A minibinder against a Bacteroidota redoxin domain-containing protein

The starting design is an 83-residue minibinder that sets its β-strands against a redoxin domain-containing protein from Bacteroidota.

Target sequence: MKRFRKYFLFLTIFFCIGTFPLVGQPAETIPDFTLFRQDKSLFTSKNLDTQKLLLFVFFDVTCEHCRHAIQQINKKYPDLNNTFIHLVTLDPPEEVNDFLSKYGKNLTGKKNVMLFFDLKNEFIIKFKPRKYPSIFLYTPQRKLILYDDNPENLPKFFEQIKARSK

Starting design: MELLEKTKNYKLFYDEKEGGVLTIRGRIFPIPVSNATKEEVREAFEELVEAFGGMDDEEFAENMTEEQKKEFIQKIVEVIKNR

All structures and outcomes here are computed predictions, untested by experiment.

Binder Ile28 lies among target Phe58, Ile124 and Pro129 through Tyr132, while the backbones of binder Gly26 and Ile28 hydrogen-bond to those of target Tyr132 and Arg130. Binder Lys11 forms salt bridges with target Asp60 and Asp91, and binder Phe13 and Val21 rest on target Leu90. Each design below alters the parent sequence, meaning the best binder so far.

The first design is p.Asp15Phe/p.Glu16Pro/p.Glu18Asn/p.Val21Thr. Binder Asp15 and Glu16 have no lasting contacts, Glu18 touches target Lys120, and Val21 meets target Leu90 and Ile124. The modelled interface improves greatly, and this becomes the parent sequence. In a shifted pose, Phe15 covers target Leu90, Leu119, Lys120 and Asn121. Asn18 hydrogen-bonds to the target Lys120 backbone, while Thr21 and the backbones of Asn18 and Gly20 bond to target Asn121. Pro16 stays clear. Nonpolar burial beside matched polar groups probably explains the gain, though no substitution can be credited alone.

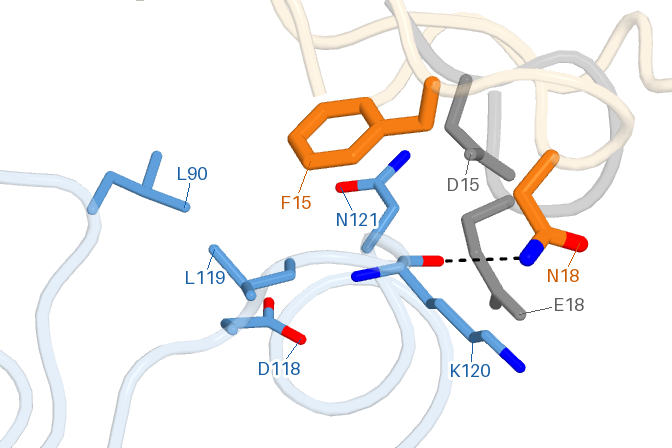
Substitutions p.Glu18Asn/p.Asp15Phe, with the old binder laid onto the new pose, show old side chains in gray, new ones in orange, and target Leu90 and Asp118 through Asn121 in blue. The close-ups each come from a single predicted structure, whose polar contacts are dashed; the discussion ignores those that don't recur across predictions.

In p.Phe13His/p.Phe15Ile/p.Thr21Ser/p.Glu59Leu, both phenylalanines being replaced touch target Leu90, Thr21 engages target Asn121 and Ile124, and Glu59 has no partner. The design is a far poorer predicted binder and cannot be placed reliably. Reduced nonpolar packing is a plausible cause.

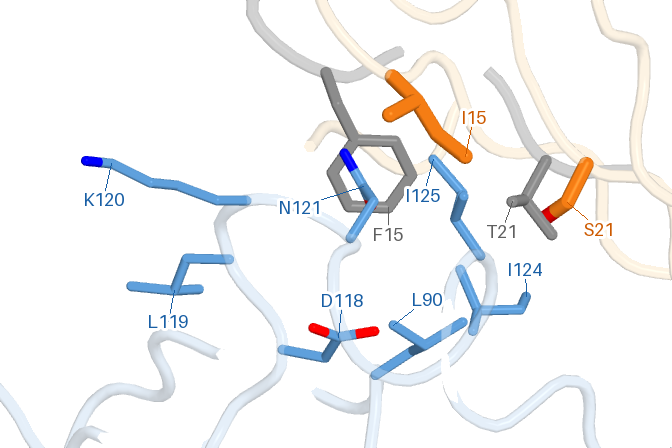
Substitutions p.Phe15Ile/p.Thr21Ser appear with target Leu90, Asn121 and Ile124.

The design p.Phe15Thr/p.Lys75Met replaces the ring over target Leu90 and Leu119 through Asn121, plus a helix lysine outside the interface. It underperforms badly in silico. Thr15 reaches only target Lys120 and Asn121, the pose moves, and the backbones of binder Asn18 and Gly20 lose their bonds to target Asn121. The larger ring may therefore help position that network.

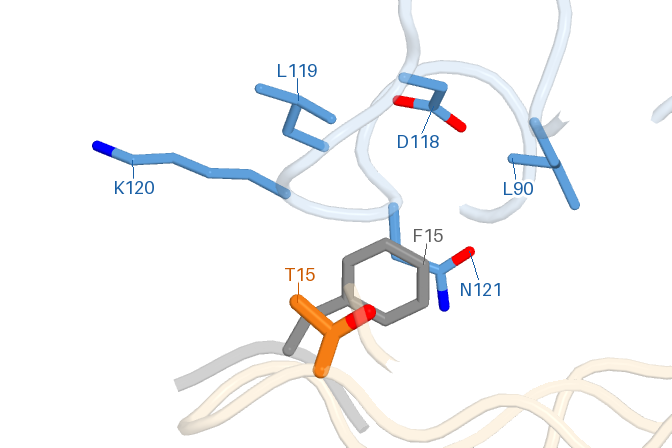
Substitution p.Phe15Thr is shown beside target Leu90 and Asp118 through Asn121.

With p.Met55Ser, the change falls on a loop residue that has no persistent target contact. It is computed to be favorable and joins the parent sequence. Ser55 makes no contact either, but the pose adjusts and binder Arg27 gains a hydrogen bond to the target Arg130 backbone. The benefit appears indirect.

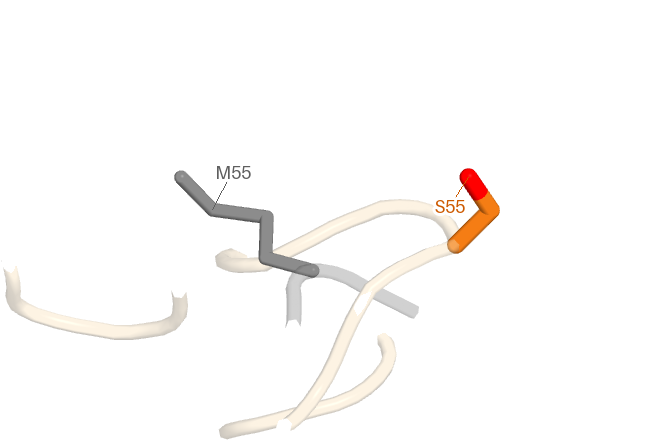
Substitution p.Met55Ser is shown with the old binder laid onto the new pose and no target residue nearby.

Next, p.Phe15Asp/p.Gly20Ala alters the ring beside target Leu90 and Leu119 and the glycine whose backbone bonds to target Asn121. By the model, this design is much less likely to bind. No dependable pose emerges. A carboxylate would plausibly be costly to bury against leucines, although this pair does not separate the two effects.

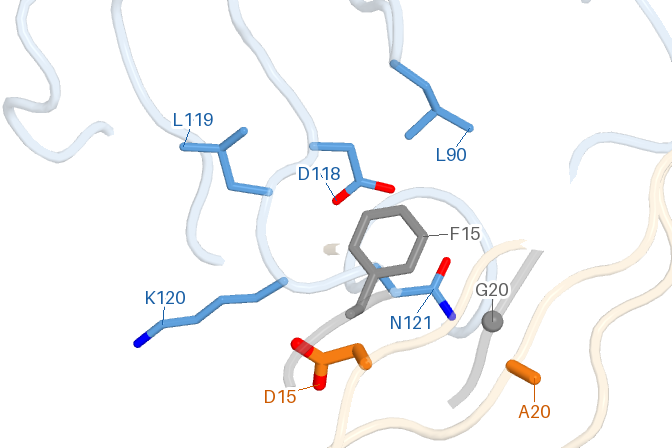
Substitutions p.Phe15Asp/p.Gly20Ala appear with target Leu90, Leu119 and Asn121.

In p.Phe13Tyr/p.Ile80Leu, the original phenylalanine rests on target Leu90 and the helix isoleucine lies outside the interface. The result is a better predicted binder, and both substitutions are carried forward. Tyr13 keeps the same partner in a shifted pose, so the contacts do not explain the gain.

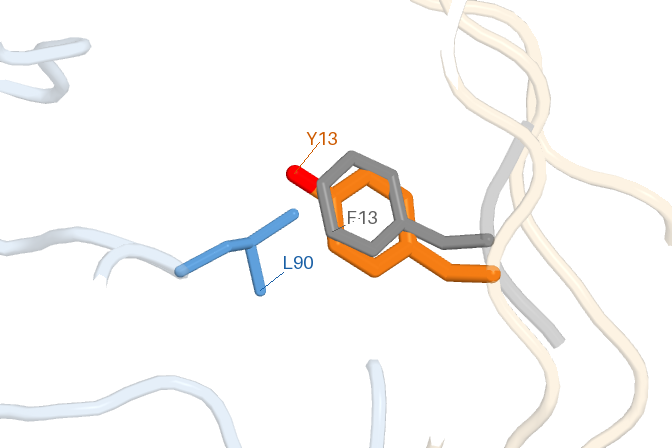
Substitution p.Phe13Tyr is shown beside target Leu90.

The pair p.Lys11Pro/p.Lys75Arg changes the lysine bridging target Asp60 and Asp91, along with one that has no target partner. The modelled interface deteriorates sharply, leaving the binder's placement uncertain. Proline has neither a positive charge nor a backbone amide hydrogen, so it probably removes the salt bridges and disturbs the strand.

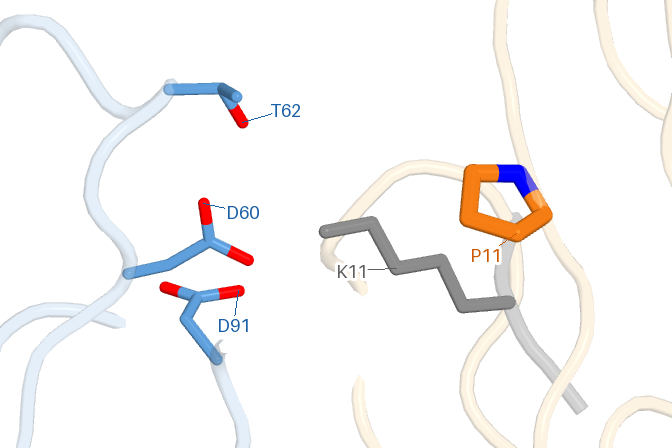
Substitution p.Lys11Pro, laid onto the earlier pose, appears with target Asp60, Thr62 and Asp91.

The design p.Val49Leu/p.Ile73Val exchanges aliphatic residues in the binder's helices, neither in regular contact with the target. It performs about as well as the parent sequence in silico and is not retained. The new side chains also stay off the target, which may explain the tolerance.

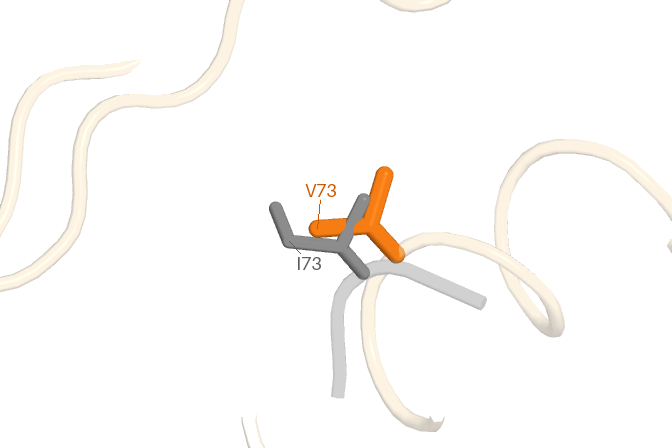
Substitution p.Ile73Val is shown with no target residue close enough to draw.

Substitution p.Gly26Ser adds a side chain to the loop residue that pairs with the backbone of target Tyr132. It is computed to be strongly unfavorable. Ser26 keeps that hydrogen bond and also presses against the tyrosine, but the pose shifts and binder Arg27 loses its bond to target Arg130. The loop may need glycine's small size or conformational freedom.

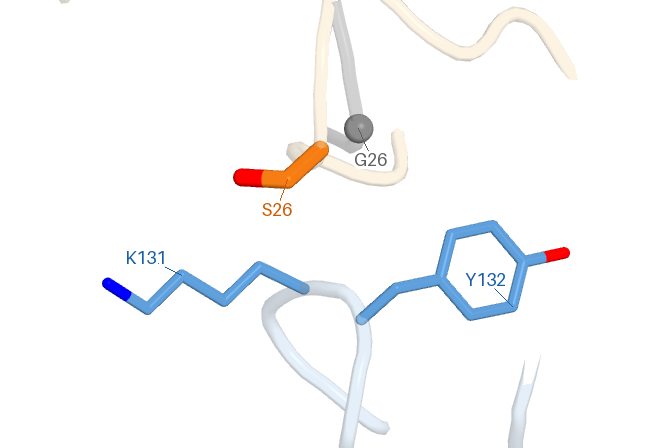
Substitution p.Gly26Ser appears beside target Lys131 and Tyr132.

In p.Asn18Ile/p.Ile28Leu/p.Glu71Asn/p.Glu78Met, the asparagine bonds to target Lys120 and Asn121, the isoleucine fills the site around target Phe58 and Ile124, and the glutamates have no partners. This design underperforms by a wide margin in silico. Ile18 merely touches target Lys120, the hydrogen bonds from binder positions 18 and 20 disappear, and Leu28 misses target Ile124 in the altered pose. Either lost polar pairing or changed branching could be responsible.

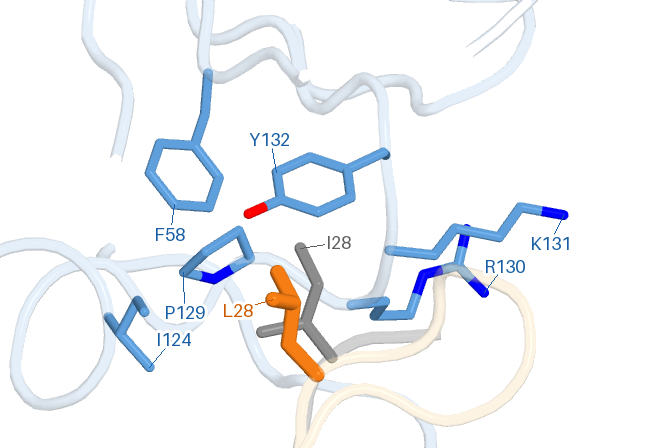
Substitution p.Ile28Leu is shown among target Phe58, Ile124 and Pro129 through Tyr132.

Substitution p.Val79Ala shortens a helix residue with no sustained target contact. Predicted binding is essentially unchanged, and the parent sequence stands. Ala79 likewise has no lasting partner, suggesting that this position contributes little to recognition.

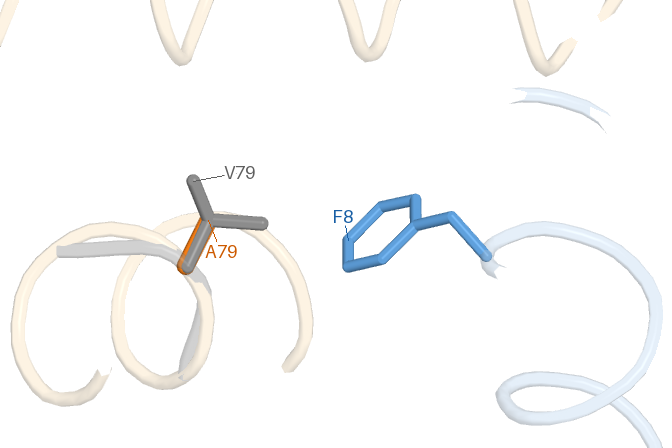
Substitution p.Val79Ala appears with target Phe8, the old binder laid onto the new pose.

The design p.Phe15Leu/p.Asn18Gln/p.Ile28Leu/p.Pro30Asn changes residues whose target partners include Leu90, Lys120, Phe58 and Ile124, respectively. The model rates it far less likely to bind and finds no convincing arrangement. Most of these exchanges preserve chemical class, so shape and reach may matter, though a polar residue beside target Ile124 could also hurt.

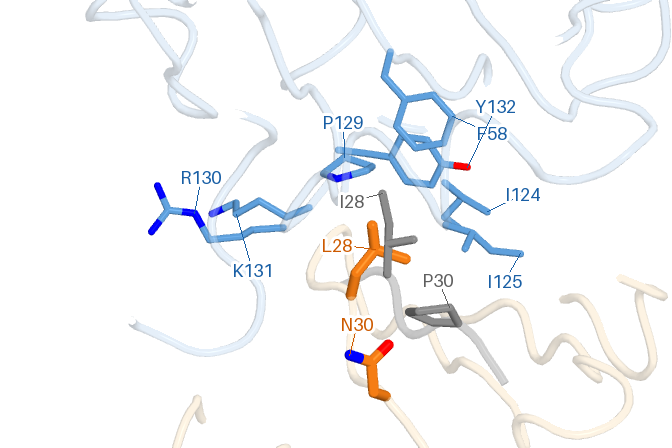
Substitutions p.Ile28Leu/p.Pro30Asn are shown with target Phe58, Ile124, Ile125 and Tyr132.

With p.Met1Glu/p.Glu71Lys, the residues replaced are a methionine lying on target Leu90 and Leu119 and a helix glutamate outside the interface. The modelled interface deteriorates markedly. Glu1 retains only target Leu119, suggesting that a charged side chain covers this nonpolar patch poorly.

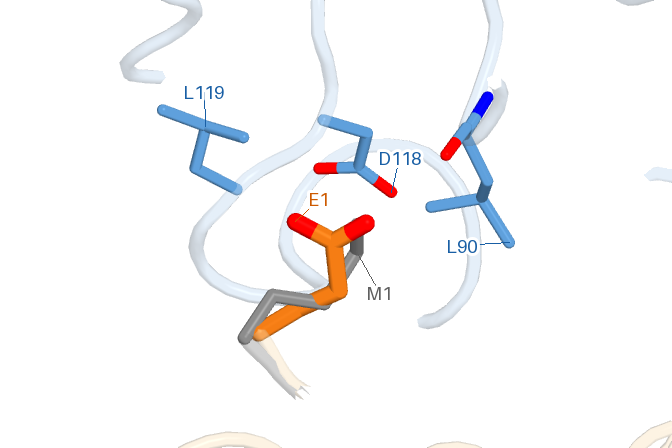
Substitution p.Met1Glu appears beside target Leu90, Asp118 and Leu119.

In p.Asn18Asp/p.Ile28Lys/p.Asp57Ser/p.Glu71Lys, only the first two original residues engage the target, at its Lys120 and Asn121 and around its Phe58. The combination is computed to be highly unfavorable, with no trustworthy pose. Aspartate cannot donate a side-chain hydrogen bond as asparagine does, and lysine brings charge to a largely nonpolar site. Both may contribute.

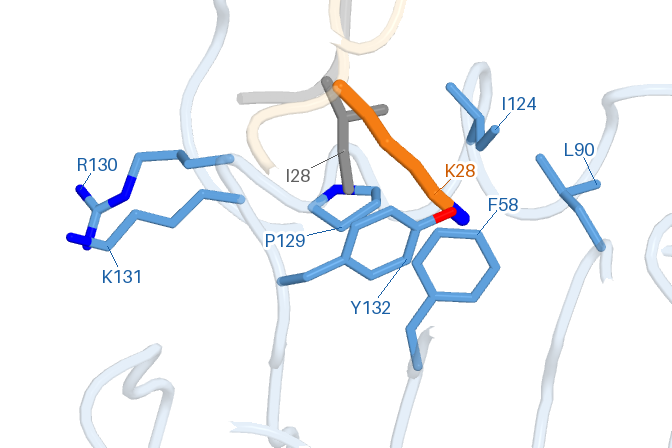
Substitution p.Ile28Lys, laid onto the earlier pose, is shown with target Phe58, Ile124 and Tyr132.

The pair p.Gly20Ala/p.Glu47Leu changes the glycine bonded to target Asn121 and a helix residue with no target partner. The modelled interface holds about level, and neither is adopted. Ala20 preserves the backbone bond. This tolerance points to aspartate as the likelier problem in p.Phe15Asp/p.Gly20Ala.

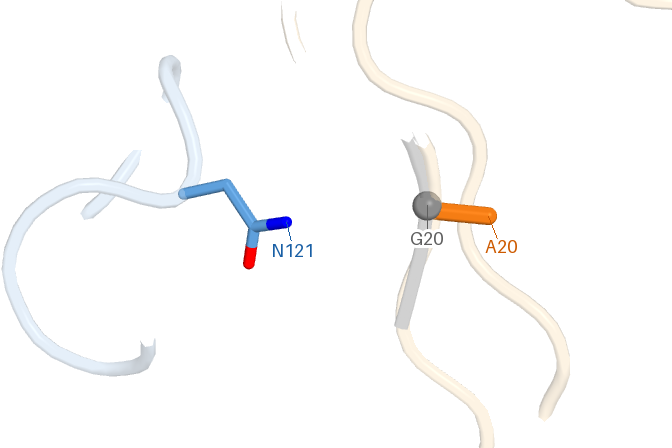
Substitution p.Gly20Ala appears beside target Asn121.

The design p.Met1Asn/p.Phe15Tyr replaces two residues that both touch target Leu90 and Leu119. It is a much poorer predicted binder. Asn1 makes a backbone hydrogen bond with target Leu119, and Tyr15 lies along target Leu119 through Asn121, but neither reaches target Leu90. Reduced cover of that leucine is the likely cost.

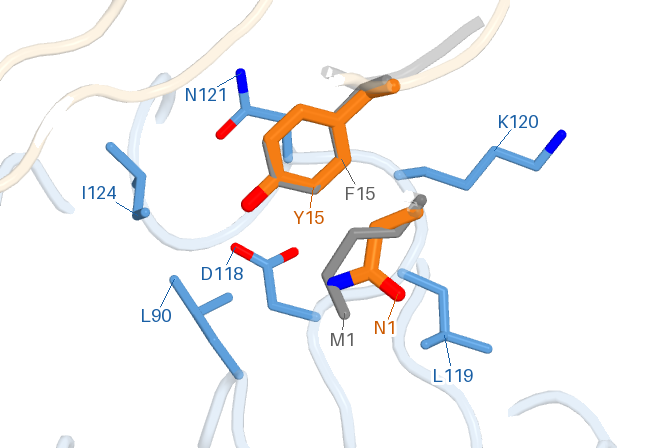
Substitutions p.Met1Asn/p.Phe15Tyr are shown with target Leu90, Leu119, Lys120 and Asn121.

The best design overall carries p.Phe13Tyr/p.Asp15Phe/p.Glu16Pro/p.Glu18Asn/p.Val21Thr/p.Met55Ser/p.Ile80Leu. It far outperforms the starting design in silico, and its interface is predicted with confidence.

Final design: MELLEKTKNYKLYYFPKNGGTLTIRGRIFPIPVSNATKEEVREAFEELVEAFGGSDDEEFAENMTEEQKKEFIQKIVEVLKNR

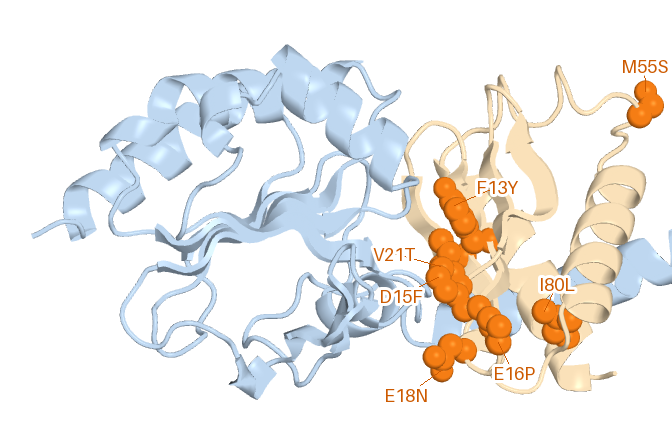
The whole final complex shows the target in pale blue, the binder in pale orange, and side chains that differ from the start as orange spheres.

The predictions favor nonpolar cover of target Leu90 and Leu119 by binder Met1 and Phe15, with an aromatic residue at binder position 13 alongside. They favor hydrogen bonds to target Lys120 and Asn121 from binder Asn18, Thr21 and the backbone of a small residue at position 20. The preferred binder also keeps a positive Lys11 against target Asp60 and Asp91, a branched Ile28 between target Phe58 and Ile124 with Pro30 nearby, and Gly26 through Ile28 bonded along the target backbone at Arg130 and Tyr132.

The predictions disfavor serine at binder position 26. They also disfavor designs with smaller or more polar residues at 15, polar residues at 1, proline at 11, or replacements for Asn18 and Ile28, although these lessons come from combined substitutions. Several helix positions outside the interface tolerate change, and serine at loop position 55 is favored even without a contact of its own.